# Fitting a helical minibinder to actin-depolymerizing factor 5

How can a small protein cover a patch of greasy and small side chains when lysines and arginines sit right beside them? Burying nonpolar surface tends to favor association, but charges and backbone polar groups that lose their water need new partners. That was the problem posed by a mostly helical site on actin-depolymerizing factor 5 from flowering plants (Mesangiospermae). Nothing here was measured: all structures and binding effects were computational predictions.

Target sequence: MAMAYKMATEGMNVKEECQRWFMEMKWKKVHRFVVYKIDERSRAVLVDKVGGPGEGYEELVAALPTDDCRYAVFDFDFVTVDNCQKSKIFFIAWSPTASRIRAKILYATSKQGLRRVLDGVHYEVQATDSSEMGYDVIRGRAQ

Starting binder, 64 residues: QMSEKEEYEKEAERIIKYLRKQAKNASPKHRKVLLEMIKDLKDNIGKPAFFEALEYAFLFLKLQ

Co-folded model of the target and the binder:
Amino acid sequence: MAMAYKMATEGMNVKEECQRWFMEMKWKKVHRFVVYKIDERSRAVLVDKVGGPGEGYEELVAALPTDDCRYAVFDFDFVTVDNCQKSKIFFIAWSPTASRIRAKILYATSKQGLRRVLDGVHYEVQATDSSEMGYDVIRGRAQ
Amino acid sequence: QMSEKEEYEKEAERIIKYLRKQAKNASPKHRKVLLEMIKDLKDNIGKPAFFEALEYAFLFLKLQ
Repeated sequence: MAMAYKMATEGMNVKEECQRWFMEMKWKKVHRFVVYKIDERSRAVLVDKVGGPGEGYEELVAALPTDDCRYAVFDFDFVTVDNCQKSKIFFIAWSPTASRIRAKILYATSKQGLRRVLDGVHYEVQATDSSEMGYDVIRGRAQ
Repeated sequence: QMSEKEEYEKEAERIIKYLRKQAKNASPKHRKVLLEMIKDLKDNIGKPAFFEALEYAFLFLKLQ
């Protein structure tokens, strides 16, 4: 097993599905979120889960493991004080305290590679637990 | 098996060593930035901010 720093310096391949499901979320608005993970064996960032129809914030939080890192994108729909429907896309870097040091290094060093193929992200959130990506935090930033 | 603390310290030292090598081979302007990033990493070993500093260092390397 390669050490984390060596994998980080050799880089991670971002699989085509990562951008494809992001664009599905952004343009078709059937899926409210996409969760990404790093697969160490293939040295790639790939899709872990796509939110099903009707799945939203609660299902996204449930999809994030308490002992491992993930990335996620979330399409937050809201109504402004002027009663206008708006949508903002959040990128979430999920790095819980209980995740292994290896995962924290790999996700920290691979984040910008994924971000480069996700055009149109409005906000970024770094979270170590669900309270740091809480609905109120997300709503406050989107307004 | 190494403890989580030992694993952390080992990986941090190897990353810093790698970044020093990159700084040695960089232009004077880029070297200055990398040396500042290395100092920030060292100052934050054991703190959550270490991983933020690591993100910035690797972003800088990719933009060169």

From the binder's helix 1, Y8, E11, R14, I15 and Y18 faced the target's N-terminal region and its I101 and I105. From helix 3, F51, L54, E55, F58 and L59 ran along the target from K104 to Q112, with F58 also reaching target A8 and T9. A script chose the substitutions, and each trial was built on and compared with the best design so far, called the parent sequence. Substitutions always refer to the binder.

## Trial 1: K10M/E11I/I15M

K10M/E11I/I15M was predicted to strongly disfavor binding, and no reliable complex emerged. Binder E11 had hydrogen-bonded to the backbone of target A4 and Y5, which an isoleucine side chain cannot do. Binder I15 had rested against target Y5 and I105, while K10 had no lasting contact. Either interface change could have contributed, and the starting design remained the parent sequence.

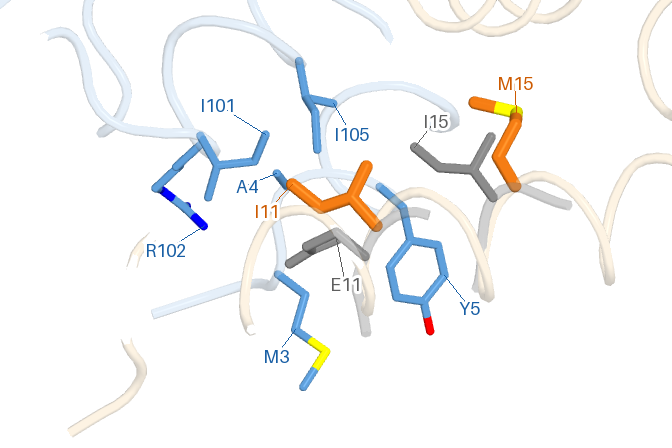
E11I and I15M overlaid on the earlier pose near target A4, Y5 and I105, with old side chains gray, new ones orange and target residues blue. Throughout, dashed lines are the polar contacts of just the one model drawn; only those that persist from model to model count as bonds in the text.

## Trial 2: K10P/E55P

Judged against the parent sequence, K10P/E55P greatly diminished predicted binding and left the placement uncertain. Binder E55 had formed a salt bridge with target K111. Both positions were also helical, and proline lacks the backbone NH that a helix uses for hydrogen bonding, so distortion was a plausible cause. The pair was dropped.

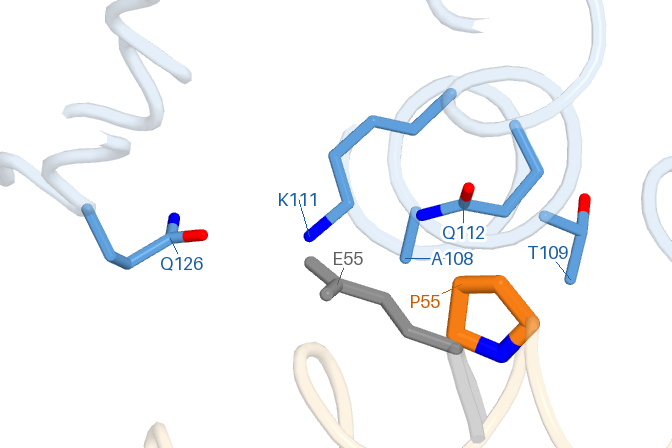
E55P beside target A108, K111 and Q112.

## Trial 3: Y8F/E11M/L59V

Y8F/E11M/L59V outperformed the parent sequence in the prediction and replaced it. Binder M11 gave up the glutamate's backbone hydrogen bonds and lay against target I101, R102 and I105, where a flexible nonpolar chain may have settled well. Binder F8 still met target I101, and V59 still met target Q112. Position 11 changed partners most clearly, but its share of the gain was not isolated.

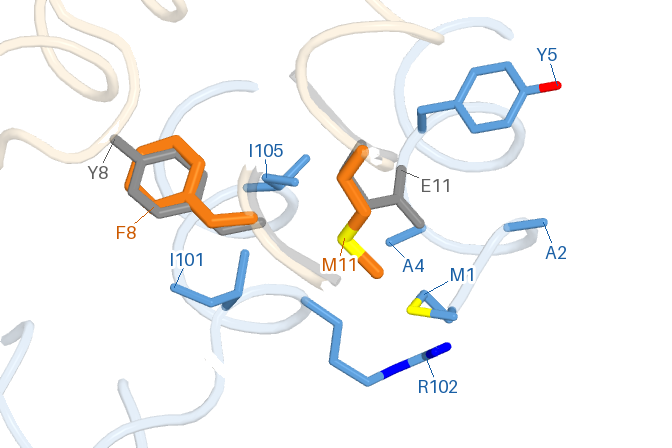
E11M and Y8F near target A4, Y5, I101, R102 and I105.

## Trial 4: R14L/F51M/L54V

The R14L/F51M/L54V variant was modelled as a far worse binder, with no dependable pose, and was discarded. Binder R14 had touched target Y5, F51 had covered target K104 and I105, and L54 had met target I105 and T109. Losing a ring and shortening a leucine probably loosened the fit around target I105, and valine is also a poorer helix former.

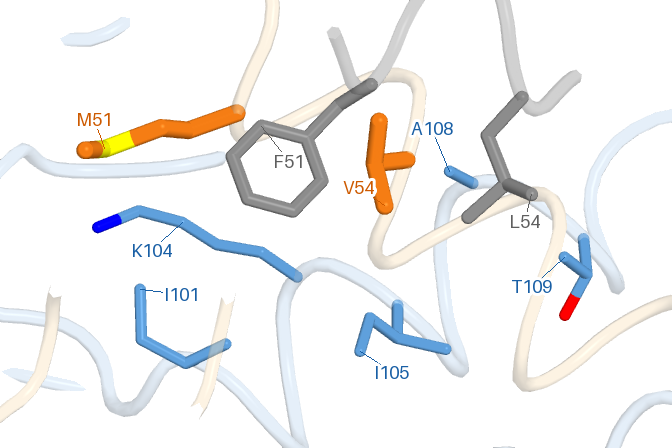
F51M and L54V overlaid on the earlier pose beside target K104, I105 and T109.

## Trial 5: E7Y/M11W/Y18G

Next came E7Y/M11W/Y18G, which hurt predicted binding badly and gave no trustworthy complex. Binder E7 had only grazed target I101. Tryptophan may have been too bulky for M11's place beside target I101, R102 and I105, while glycine removed the ring that binder Y18 had laid against target T9. None was kept.

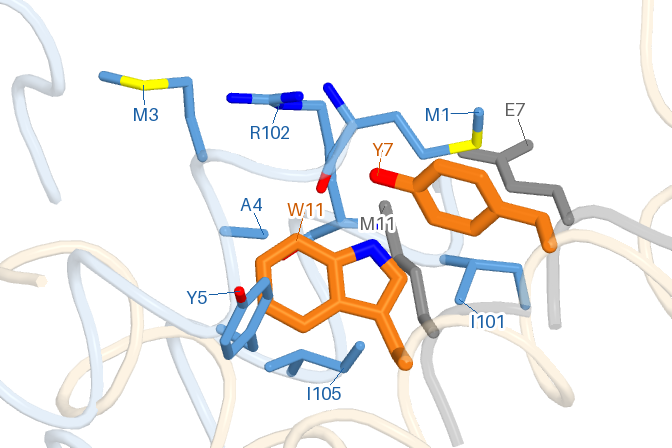
M11W and E7Y overlaid on the earlier pose near target I101, R102 and I105.

## Trial 6: R14S/F51L/L54V/F58L

For R14S/F51L/L54V/F58L, the computed outlook was strongly negative, and the binder found no convincing position. Besides altering the contact with target Y5, this rejected set shrank much of helix 3's nonpolar face, including F58, which had bridged target A8, T9 and T109. Being hydrophobic was apparently not enough without the right size and shape.

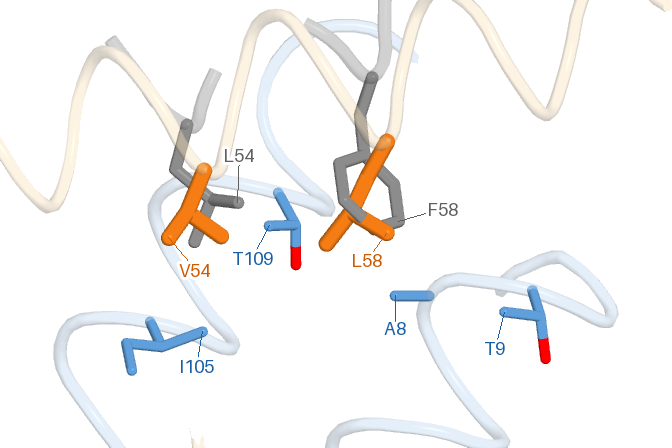
F58L and L54V facing target A8, T9, I105 and T109.

## Trial 7: F8Y/M11Q/L54Q

F8Y/M11Q/L54Q was expected to disfavor binding heavily, and its pose was unresolved. Binder M11 and L54 had both touched target I105, so the glutamines may have put amides where they could not replace their lost water. F8Y merely restored the starting residue beside target I101, making it a less likely cause. The parent sequence stood.

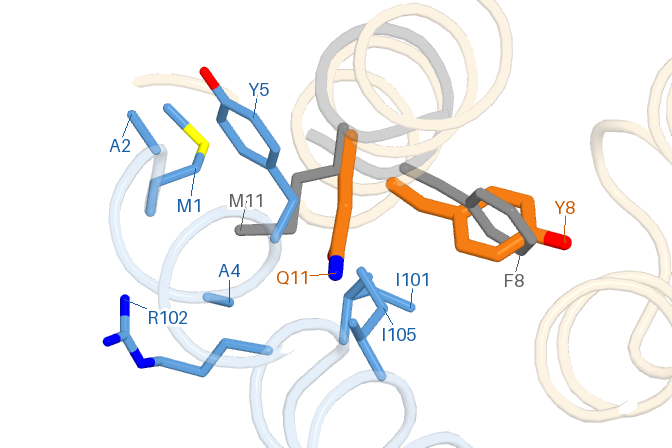
M11Q and F8Y overlaid on the earlier pose near target I101, R102 and I105.

## Trial 8: I15L/Y18F/L54A

Against the parent sequence, I15L/Y18F/L54A sharply reduced predicted binding, and the binder docked differently. Binder L15 kept target I105 but lost Y5, F18 moved from target T9 to A108 and T109, and A54 met target I101 instead of I105 and T109. Removing most of the leucine at 54 may have let the helices slide. The set was abandoned.

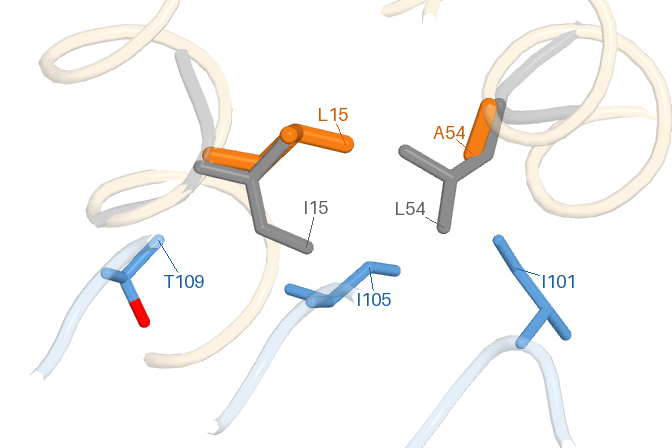
L54A and I15L near target I101, I105 and T109, with the old binder overlaid on the new pose.

## Trial 9: E7D/M11F

E7D/M11F fell far short of the parent sequence in the calculation and produced no credible arrangement, so it was dropped. Binder E7 had been at the fringe of the interface, whereas M11 had fitted against target I101, R102 and I105. As with tryptophan, a rigid ring at 11 may have been hard to accommodate.

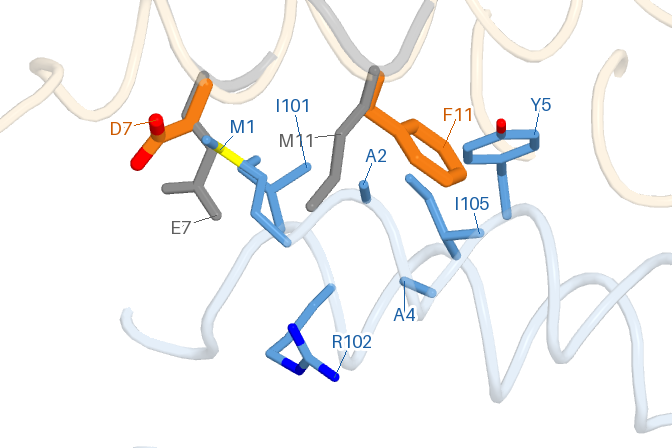
M11F and E7D overlaid on the earlier pose near target I101, R102 and I105.

## Trial 10: E55S/V59A

The E55S/V59A variant was a better predicted binder and became the parent sequence. Binder E55 had paired with target K111 but also sat near the like charge of target E124. Serine gave up both and touched target A108, while binder A59 kept target Q112. Binder L54 gained target A108, and F58 lost target A8 and T9. Smaller side chains may have let helix 3 settle closer, and the salt bridge was evidently dispensable.

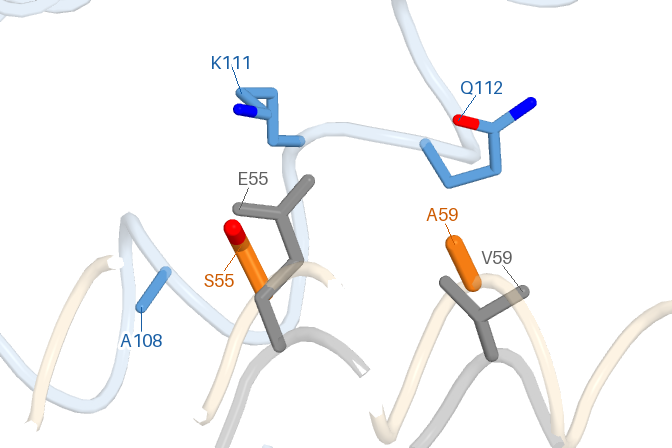
E55S and V59A beside target A108, K111 and Q112.

## Trial 11: F8G/R14I/F58M

With F8G/R14I/F58M, predicted binding suffered greatly and no pose could be trusted. The set removed binder rings from target I101 (F8) and T109 (F58), and put a branched residue where R14 had met target A2 and Y5. Lost aromatic surface and a helix weakened by glycine were both plausible causes. The variant was set aside.

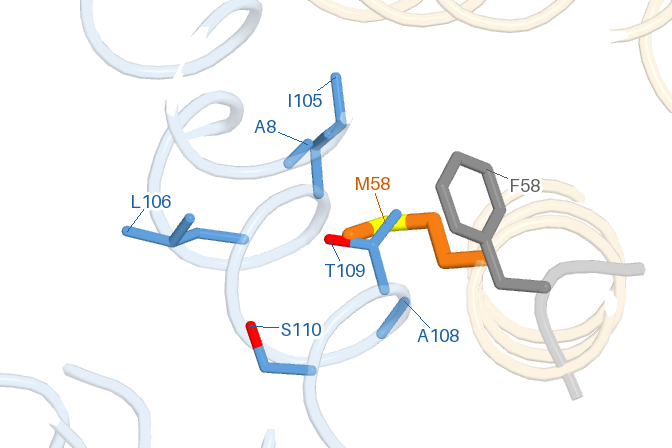
F58M overlaid on the earlier pose near target A8, I105, A108 and T109.

## Trial 12: P48E/L63E

The computed outlook for P48E/L63E was very poor, with no well-defined complex, and the pair was rejected. Neither helix 3 residue had held a lasting contact with the target, so contacts did not explain the result. An effect on the binder's own shape or charge was possible.

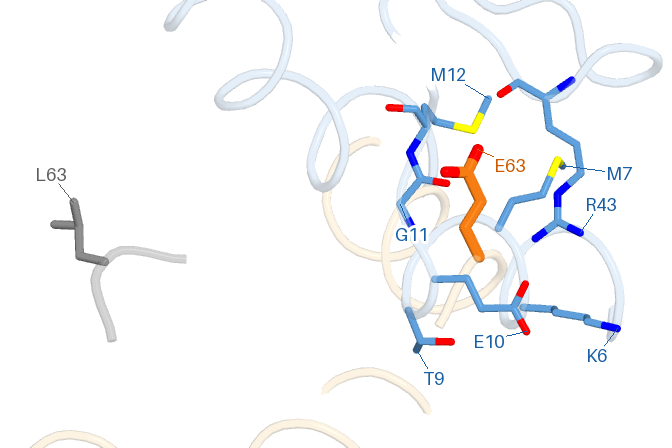
L63E overlaid on the earlier pose near target T9, E10 and M12.

## Trial 13: K10A/R14M/L63E

K10A/R14M/L63E favored binding in the model and was carried forward. Binder A10 picked up target M1, and M14 met target M1 and Y5 where arginine had met A2 and Y5. Removing positive charges may have suited this nonpolar end of the target. Binder E63 made no lasting contact, but its tolerance here pointed toward P48E, or the combination, as the problem in trial 12.

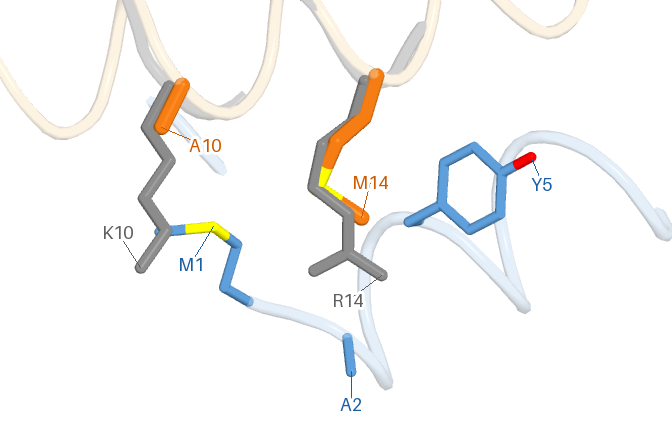
R14M and K10A beside target M1, A2 and Y5.

## Trial 14: M11D/M14G

Compared with the parent sequence, M11D/M14G improved predicted binding and took its place. Binder D11 traded methionine's contacts with target M1 and R102 for hydrogen bonds to the backbone of target A4 and Y5, much like the original glutamate, and still touched target I105. A carboxylate suits exposed backbone NH groups near the start of a helix, which probably helped.

Binder G14 only brushed target Y5, and its small size may have made room. Binder F51 gained target I101 and F58 regained target A8, while A10 lost target M1, I15 lost target I105 and Y18 lost target Y5. Neither substitution was tested alone.

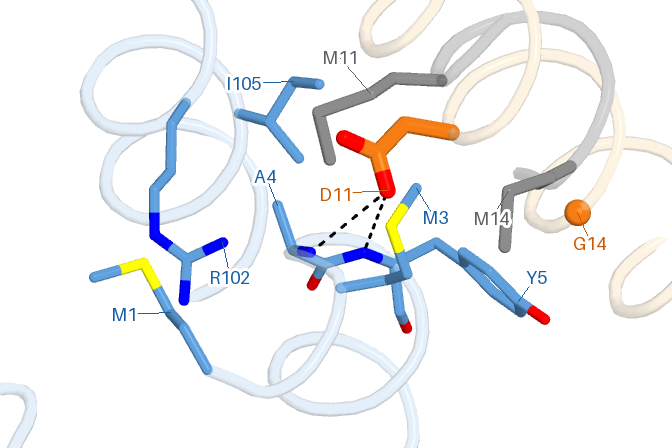
M11D and M14G near target M1, A4, Y5 and I105.

## Trial 15: I15P/K62L/E63R

I15P/K62L/E63R underperformed the parent sequence in the prediction and was not kept. Binder L62 touched target A8, T9 and Q112, and P15 touched target Y5 and I105, but hydrogen bonds disappeared: binder K62 to target R116 (a backbone bond), E63 to target Q112, and D11 to target A4. Binder E4 also left target I101. New contacts, including a backbone bond from binder G14 to target Y5, apparently did not offset these losses and possible strain from proline.

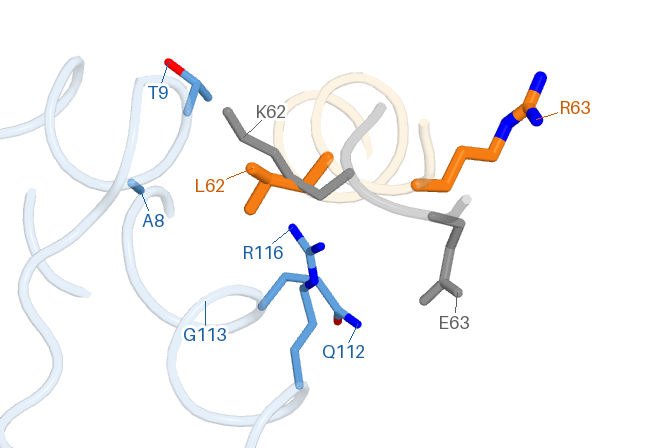
K62L and E63R near target A8, T9, Q112 and R116.

## Trial 16: H30K/E36K

The H30K/E36K variant was predicted to bind about as well as the parent sequence, which stayed in place. Both positions lay on binder helix 2 and had no lasting target contact before or after, consistent with the added positive charge making little difference.

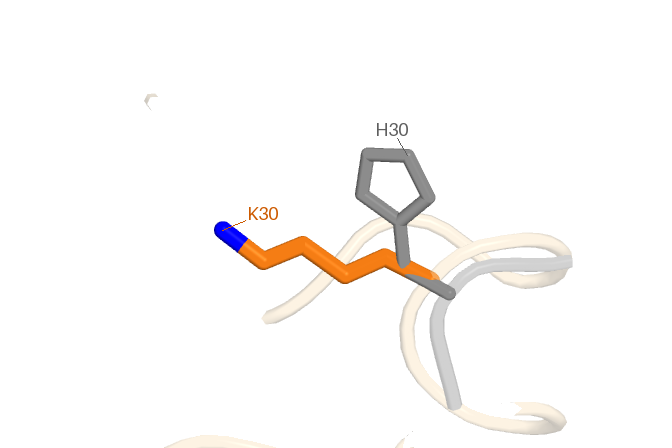
H30K, with no target residue close enough to be drawn.

## Trial 17: S3T/F8Y/V33T/E36K

S3T/F8Y/V33T/E36K helped predicted binding and was adopted. Binder Y8 kept target I101 but lost the contact that F8 had made with target I105. Binder T3, in a loop, and T33 and K36, on helix 2, had no steady target contacts. The contacts therefore did not explain the gain.

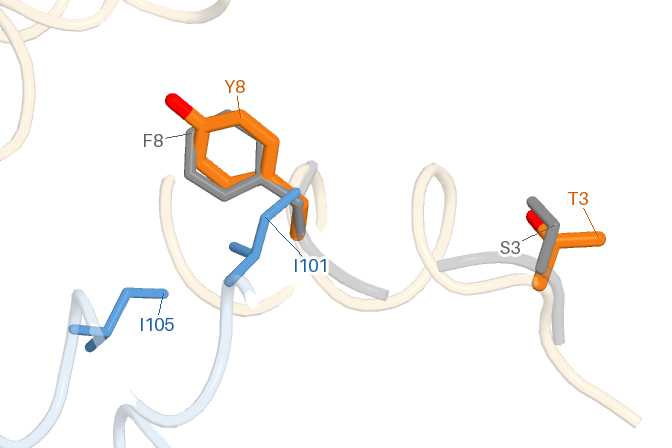
F8Y and S3T, shown with target I101 and I105.

## The resulting design

The trial 17 variant was the best overall, with a confidently modelled interface and far better predicted binding than the start. Its net changes were S3T/K10A/E11D/R14G/V33T/E36K/E55S/L59A/L63E.

Final sequence: QMTEKEEYEADAEGIIKYLRKQAKNASPKHRKTLLKMIKDLKDNIGKPAFFEALSYAFAFLKEQ

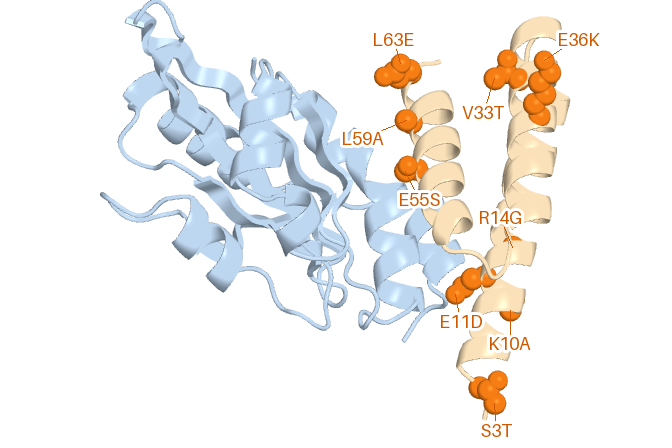
The whole final complex, with the target pale blue, the binder pale orange and side chains that differ from the start as orange spheres.

## What this target wants from a binder

The predictions favored a large nonpolar face on binder helix 3: F51 over target I101, K104 and I105, L54 against target I105, A108 and T109, and F58 across target A8, T9 and T109. Every variant that altered these residues fared far worse, although each carried other substitutions too. Next to them, small residues were favored, with serine at 55 facing target A108 and alanine at 59 facing target Q112. Binder K62 and E63 added hydrogen bonds to target R116 and Q112.

On helix 1, the predictions favored an aromatic residue at 8 against target I101, whose backbone also bonded to binder E4, along with isoleucine at 15 against target Y5 and tyrosine at 18 against target T9. Position 11 did best as aspartate bonded to the backbone of target A4 and Y5, paired with glycine at 14, though methionine offered a nonpolar alternative.

The predictions argued against shrinking the helix 3 anchors or making 54 polar, against aromatic residues, isoleucine or glutamine at 11, and against introducing helical prolines or replacing P48. These warnings all came from combined substitutions, so they apply most firmly to the sets actually tried.